# Changing a nanobody against a DUF2922 protein

A phenylalanine in a target loop stands out at this binding site, among leucines from the strands and a largely hydrophobic helix face. The target is a DUF2922 domain-containing protein from Lacticaseibacillus nasuensis, and the binder is a nanobody. All structures and outcomes here are computed, not measured at the bench.

Target sequence: MQTLQLIFTDTNGGRRVLSLARAEAPDADVIRQAMQAIADTKLFKKDDNVIYATPVAANGVVTETHALYLA

Starting binder: QVQLVESGGGLVQAGASLRLSCAASGSFFNAPFYLVGWYRQAPGKQRELVAAIIGADGRINYADSVKGRFTISRDRAKNMVYLQMNSLKPEDTAVYYCNFGYMGRTIFSSSWGQGTQVTVSS

Here is the predicted structure of the unmutated complex.
């Protein structure tokens, strides 16, 4: 199971991550458009800090479990 | 293209409540990511986002002008989004639109409904 991490900078310069569970990643341009749509809202904020303000990167994260012992 | 139909608008007195509905014609809510929101546009003003849900983590947020009075919700089974508007004020008068942004594999899609008029008299 792949996790898609969408990385933003908030308006104070802090790093913010929005995580999605997904079986396979969308094309990079599609991810960029989705991230820009979130940023364009400017609605997701804490106090005056817009959390998802500037898109930075997107990562696909895969976790593998290797069984080393089975009773 | 997904079709969106807003309903539930009307003319009410200040202090009243209304519930807006947005019916979607597709299975949008099954996508791993969507951004759904209610916007409004008063005469002579720019369209403003008043409430939104990010489908990935379910995060909801509201414009300061409606916080505490409006509640956005969704029904995945019925492909519906709702906006419960309580304690309505004359400044809430606007055409209200729902918007769906959804991330497919090869396309990001954004769709608007036709709008529903809300008029609040003092």
């Amino acid at each position: 199971m792949q996790t898609l991490q969408l990385i933003f900078t908030d308006t104070n310069g802090g790093r913010r991550v929005l995580s999605l569970a997904r079986a396979e990643a969308p094309d990079a341009d599609v991810i960029r458009q989705a991230m820009q749509a979130i940023a364009d809202t400017k609605l997701f904020k804490k106090d005056d800090n817009v959390i998802y303000a500037t898109p930075v990167a997107a990562n696909g994260v895969v976790t593998e479990t290797h069984a080393l012992y089975l009773a | 293209q997904v079709q969106l139909v807003e309903s539930g608008g009307g003319l009410v007195q200040a202090g009243a409540s209304l519930r807006l509905s947005c019916a979607a014609s597709g299975s949008f809510f099954n996508a791993p990511f969507y951004l759904v929101g209610w916007y409004r546009q008063a005469p002579g003003k720019q369209r403003e986002l008043v409430a939104a849900i990010i489908g990935a983590d379910g995060r909801i947020n509201y414009a300061d002008s409606v916080k505490g009075r409006f509640t956005i919700s969704r029904d995945r089974a019925k492909n519906m989004v709702y906006l419960q508007m309580n304690s309505l004020k004359p400044e809430d008068t606007a055409v209200y639109y729902c918007n769906f942004g959804y991330m497919g594999r090869t396309i990001f899609s954004s769709s608007w409904g036709q709008g529903t008029q809300v008029t609040v008299s003092s």

Numbering runs sequentially along each chain rather than by an antibody scheme. The loop phenylalanine, target Phe44, initially meets binder Leu35 in CDR1 and Ala52, Ile54, Arg59 and Asn61 in CDR2. Each mutant is made from, and compared with, the best design so far, called the incumbent.

1. If p.Arg59Leu and p.Ile107Glu are engineered into this binder, the target is predicted to find it an essentially unchanged partner. In CDR2, Leu59 keeps arginine's contact with target Phe44 and adds target Tyr52. In CDR3, either residue at 107 only grazes target Val30. The starting design remains the incumbent.

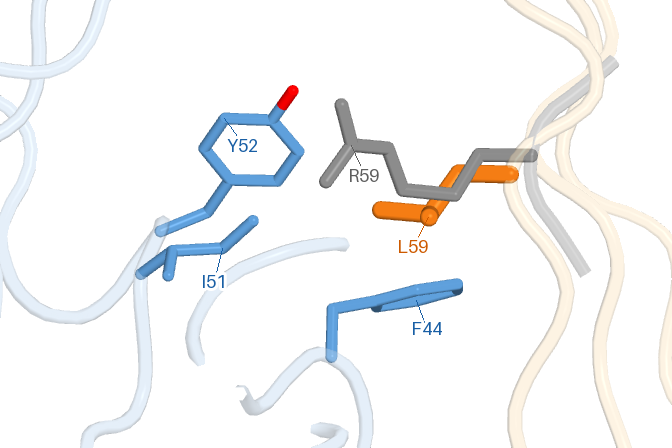
The p.Arg59Leu change beside target Phe44, Ile51 and Tyr52, with the old side chain gray, the new one orange and target residues blue. Dashes in these pictures mark polar contacts in a single prediction; only those that persist from model to model count as bonds in the text.

2. It would seem that p.Asp57Leu with p.Arg105Tyr leaves predicted affinity about where it was. CDR2 position 57 loosens its contact with target Leu18. In CDR3, Tyr105 gives up the salt bridge to target Glu24 but reaches target Arg22 and keeps the backbone hydrogen bond to target Asp27. Binder Ala56 and Arg59 also lose contacts. Neither change is kept.

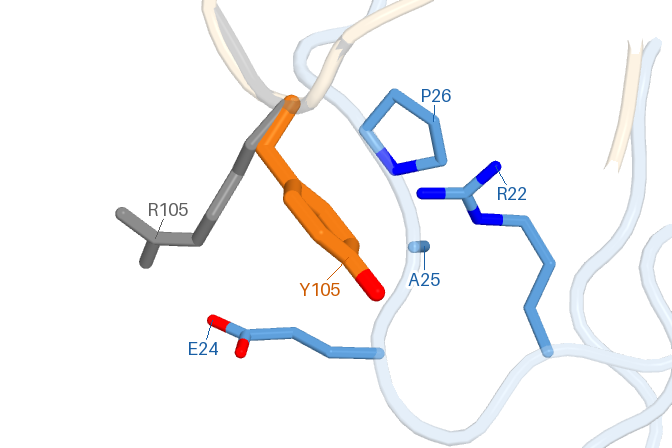
The p.Arg105Tyr change with target Arg22, Glu24, Ala25 and Pro26.

3. Against the incumbent, p.Arg59Phe is predicted to make a better binder. Where arginine rests only on target Phe44, phenylalanine also meets target Ile51 and Tyr52. An uncharged aromatic ring probably suits this hydrophobic loop patch better than a flexible, charged chain. This mutant becomes the incumbent.

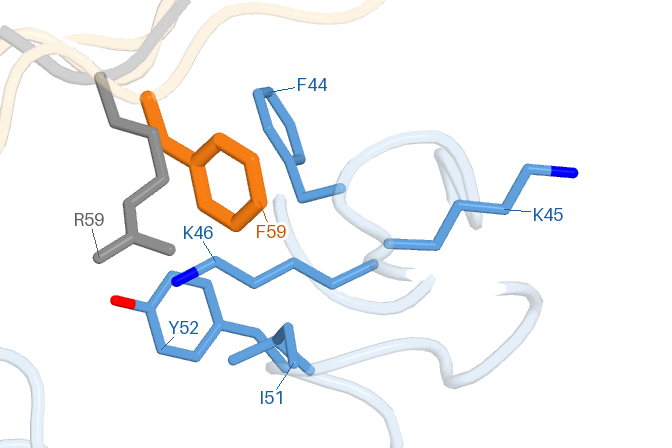
The p.Arg59Phe change with target Phe44, Lys45, Lys46, Ile51 and Tyr52.

4. With p.Ile53Thr and p.Asp57Leu in CDR2, the target is expected to find the binder a looser partner. The incumbent's Asp57 touches target Leu18 and now hydrogen-bonds to target Tyr52; leucine does neither. Position 53 loses its slight contact with target Phe44, and binder Ala52 and Ala56 part from target Phe44 and Leu20, respectively. Leu57 was tolerated in mutant 2, so the cost may lie in the lost hydrogen bond or in Thr53. Both changes are dropped.

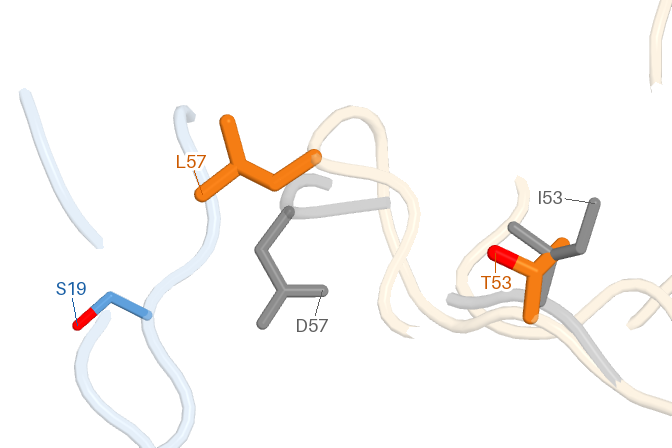
The p.Asp57Leu and p.Ile53Thr changes with target Ser19, the old binder laid onto the new pose.

5. Together, p.Ile54Phe and p.Phe59Tyr appear to leave computed affinity much lower. Binder Ile54 nestles among target Leu18, Ile38, Phe44 and Tyr52, but the mutant cannot be placed reliably. A ring at 54 may crowd that cluster, or the hydroxyl at 59 may suit its hydrophobic surroundings poorly. The incumbent stays.

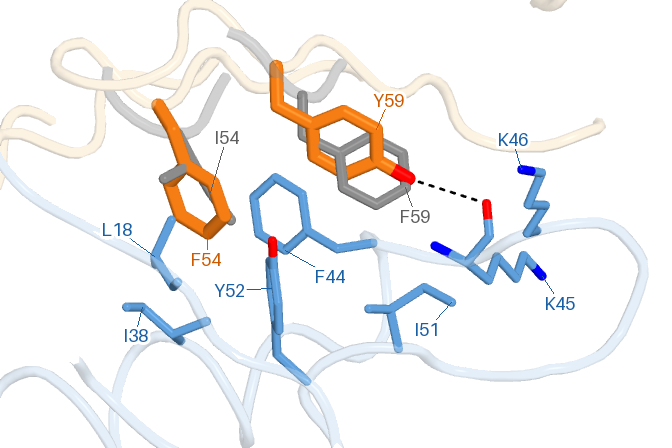
The p.Ile54Phe and p.Phe59Tyr changes with target residues including Leu18, Ile38, Phe44 and Tyr52.

6. Against the incumbent, p.Arg105Lys with p.Thr106Arg is predicted to leave binding much the same. Lys105 keeps the positive charge, the salt bridge to target Glu24 and the backbone bond to target Asp27. Its CDR3 neighbor at 106 merely brushes target Asp27 and Val30 either way. Neither change is carried forward.

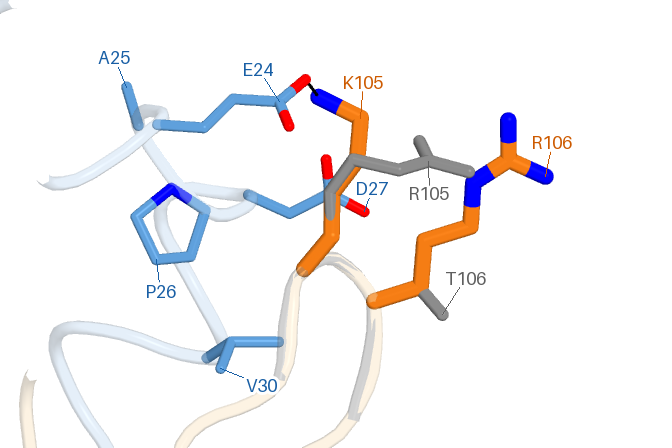
The p.Arg105Lys and p.Thr106Arg changes with target Glu24 through Asp27 and Val30.

7. If p.Phe108Leu is engineered into CDR3, the target is predicted to find the binder a far looser partner. Binder Phe108 lies against Gln33, Ala34 and Ala37 of the target helix; with leucine, no dependable binding arrangement emerges. The small alanines plausibly offer a flat surface that a ring covers better than a branched chain. Phe108 stays.

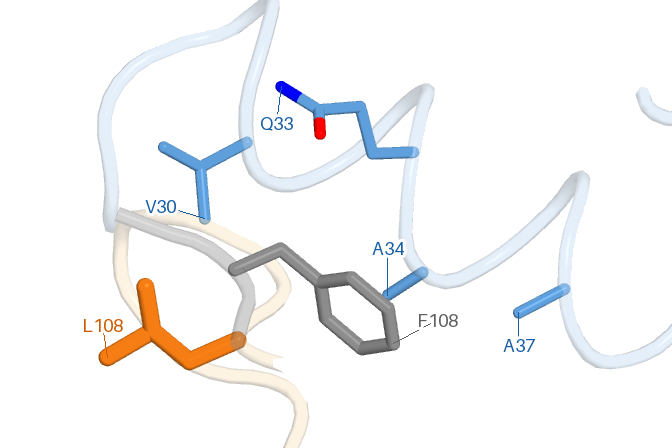
The p.Phe108Leu mutant laid onto the earlier pose, with target Val30, Gln33, Ala34 and Ala37.

8. It would seem that p.Ile54Thr with p.Asn61Gln leaves modelled affinity far lower. Binder Asn61 hydrogen-bonds to the backbone of target Leu43 and Lys45, a geometry that the longer glutamine may miss. Threonine at 54 would bring a smaller, polar group to a hydrophobic cluster. The mutant's placement is uncertain, either change could be responsible, and both are discarded.

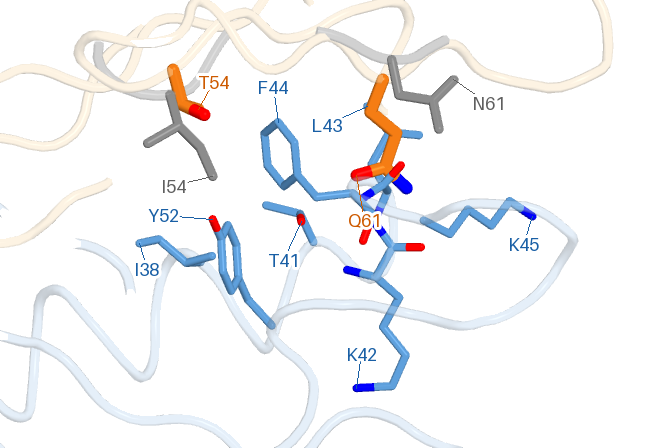
The p.Asn61Gln and p.Ile54Thr mutant laid onto the earlier pose, with target Ile38, Thr41 through Lys45, and Tyr52.

9. Compared with the incumbent, p.Ile53Tyr with p.Ile107Arg is predicted to give a better binder. Before and after, position 53 only skims target Phe44 and position 107 target Val30, while binder Ala56 loses its contact with target Leu20. The contacts do not explain the gain. Both changes enter the incumbent.

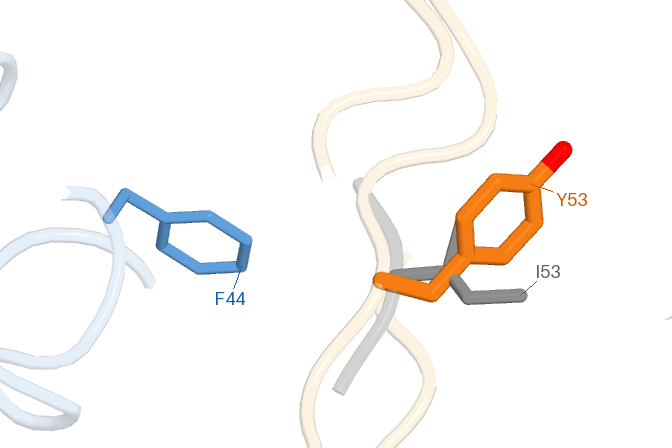
The p.Ile53Tyr change with target Phe44.

10. Given p.Pro32Asp in CDR1, the target is expected to find the binder a similar partner. Proline leans on target Arg22, whereas aspartate makes no lasting contact despite its complementary charge. Binder Met103 gains a backbone hydrogen bond to that arginine, perhaps compensating. Pro32 stays.

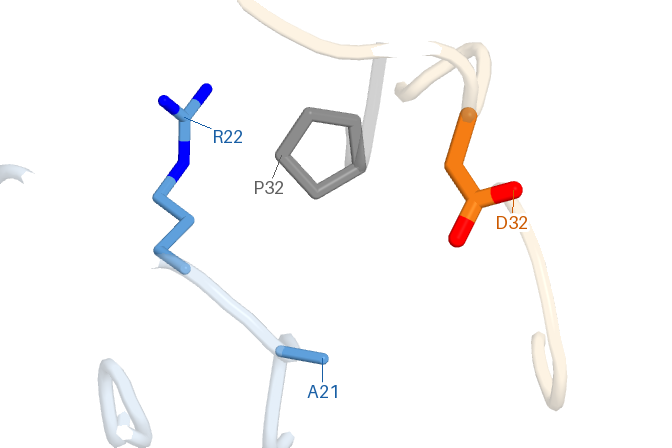
The p.Pro32Asp change with target Ala21 and Arg22.

11. The pair p.Tyr53Met and p.Asn61Trp seems to leave predicted affinity much lower. No trustworthy pose results. Binder Tyr53 hardly touches the target, so suspicion falls on position 61, where bulky tryptophan is unlikely to reproduce asparagine's bonds to the target backbone. Neither change is tested alone, and neither is kept.

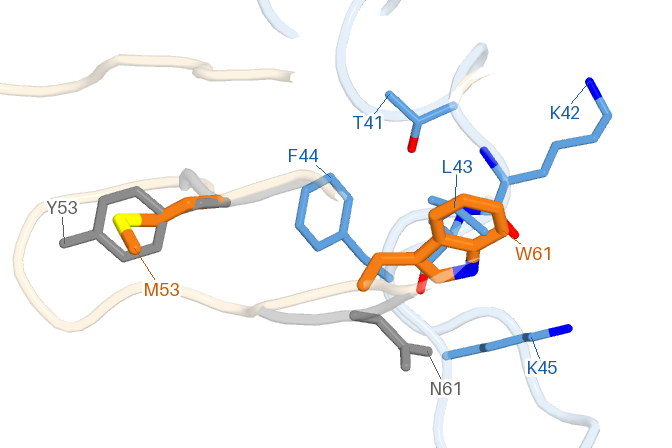
The p.Asn61Trp and p.Tyr53Met mutant laid onto the earlier pose, with target Thr41 through Lys45.

12. Against the incumbent, p.Ile54Leu with p.Phe108Leu is predicted to make a poorer binder. Leu54 keeps all of isoleucine's partners, but Leu108 exchanges target Ala37 for Val30. In CDR1, Phe33 loses target Leu20, and Leu35 loses target Ala37 and Ile38. Given mutant 7, the missing ring at 108 is the likelier cause. The incumbent stands.

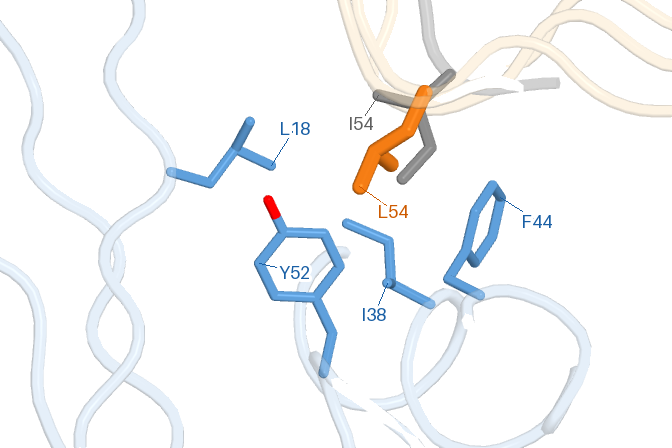
The p.Ile54Leu change with target Leu18, Ile38, Phe44 and Tyr52.

13. If p.Phe33Leu and p.Ile54Leu are introduced, the target is predicted to find the binder a tighter partner. Binder Leu33 keeps target Leu20 and Ile38 but releases Ala34. Binder Leu54 gives up target Leu18, which binder Ala56 picks up. Binder Leu35 trades target Ile38 for Thr41, and binder Met103 leaves target Val30. The hydrophobic side chains may fit together better overall, though neither change can take sole credit. Both are kept.

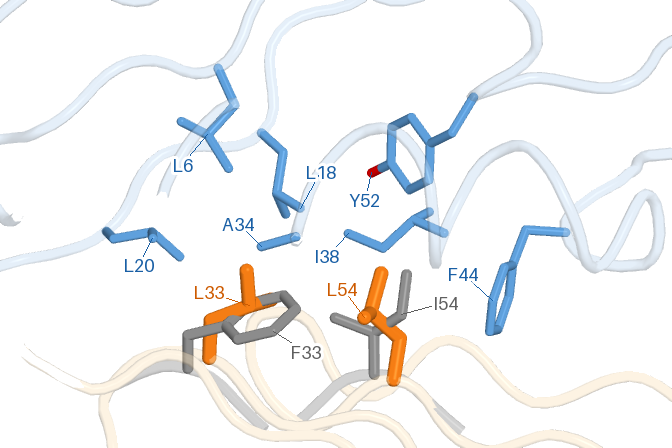
The p.Ile54Leu and p.Phe33Leu changes with target residues including Leu18, Leu20, Ile38 and Phe44.

14. On this incumbent, p.Pro32Asp would seem to leave computed affinity about where it was. Proline now only grazes target Leu20, while aspartate rests against it and forms a salt bridge with target Arg22. Binder Phe59, however, loses target Tyr52. That loss, or the cost of stripping water from the charges, may offset the bridge. The change is set aside.

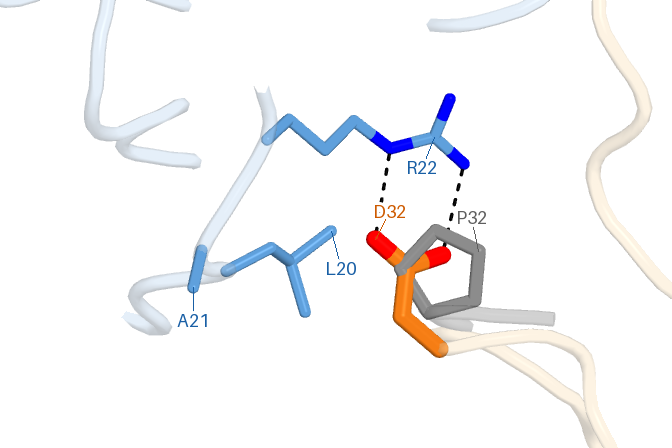
The p.Pro32Asp change with target Leu20, Ala21 and Arg22.

15. Relative to the incumbent, p.Leu35Ile with p.Gly101Asn is predicted to yield a better binder. In CDR1, Ile35 keeps target Ala37 and Phe44 and swaps target Thr41 for the more hydrophobic Ile38, while binder Phe59 loses target Tyr52. CDR3 position 101 makes no stable contact in either form. Isoleucine's branching may fit the helix better, or Asn101 may influence loop shape. Both are carried forward.

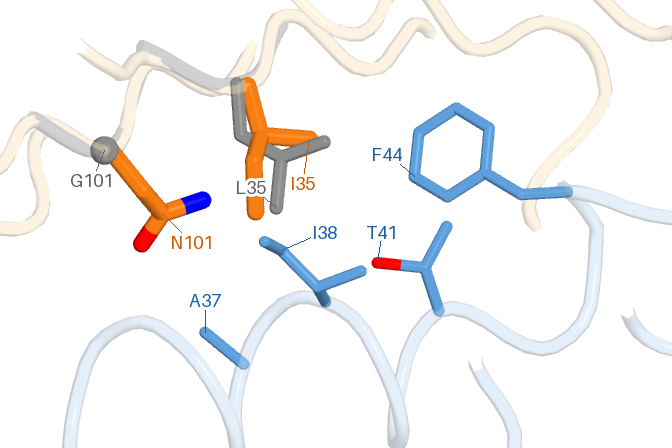
The p.Leu35Ile and p.Gly101Asn changes with target Ala37, Ile38, Thr41 and Phe44.

16. With p.Thr106Asn, the target is expected to find the binder a roughly unchanged partner. Threonine lightly touches target Asp27 and Val30, and asparagine only the latter. Binder Arg105 loses its backbone hydrogen bond to target Asp27, apparently at little cost. The incumbent is retained.

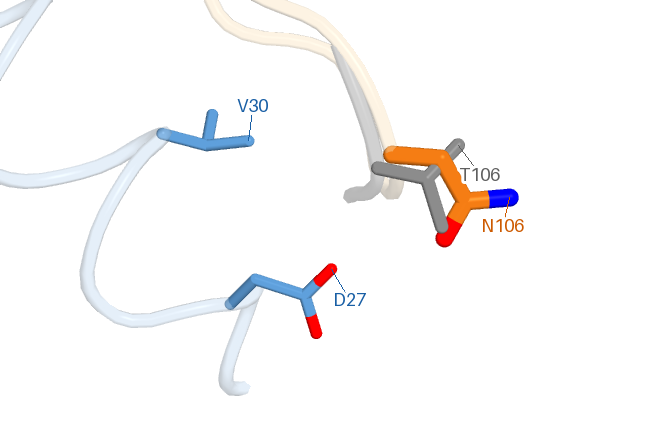
The p.Thr106Asn change with target Asp27 and Val30.

The best design overall is mutant 15, which carries p.Phe33Leu, p.Leu35Ile, p.Ile53Tyr, p.Ile54Leu, p.Arg59Phe, p.Gly101Asn and p.Ile107Arg. It is predicted to be a far better binder than the start, with a confidently modelled interface.

Final binder: QVQLVESGGGLVQAGASLRLSCAASGSFFNAPLYIVGWYRQAPGKQRELVAAYLGADGFINYADSVKGRFTISRDRAKNMVYLQMNSLKPEDTAVYYCNFNYMGRTRFSSSWGQGTQVTVSS

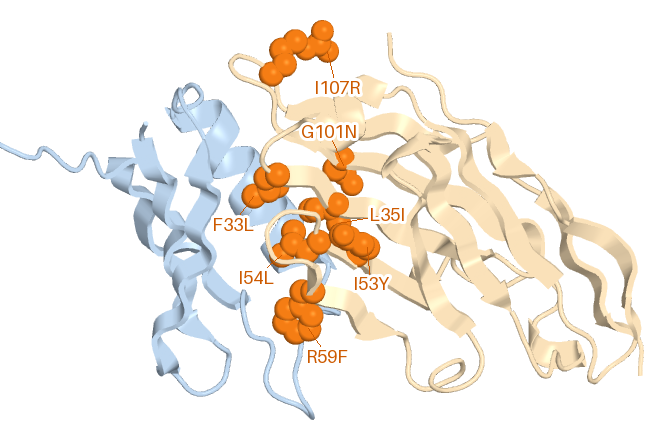
The final complex, with the target pale blue, the binder pale orange and side chains that differ from the start as orange spheres.

For this target, the predictions favor a closely fitted hydrophobic surface around its Phe44 and Ile38. The binder supplies this with aliphatic side chains at 33, 35 and 54, supported by Leu49 and Ala52. Binder Phe59 covers the target loop, while binder Phe108 and Met103 cover the helix. The favored design also keeps polar links from binder Asn61 to the loop backbone, from Asp57 to target Tyr52, and from Arg105 to target Glu24, although that salt bridge appears replaceable.

The changes tried at binder positions 32, 105 and 106 make little predicted difference, even when a new salt bridge forms. The predictions argue most directly against replacing the ring at 108 with leucine. On the evidence of paired changes, they also discourage aromatic or polar residues at 54, larger side chains in place of Asn61, and Thr53 combined with Leu57.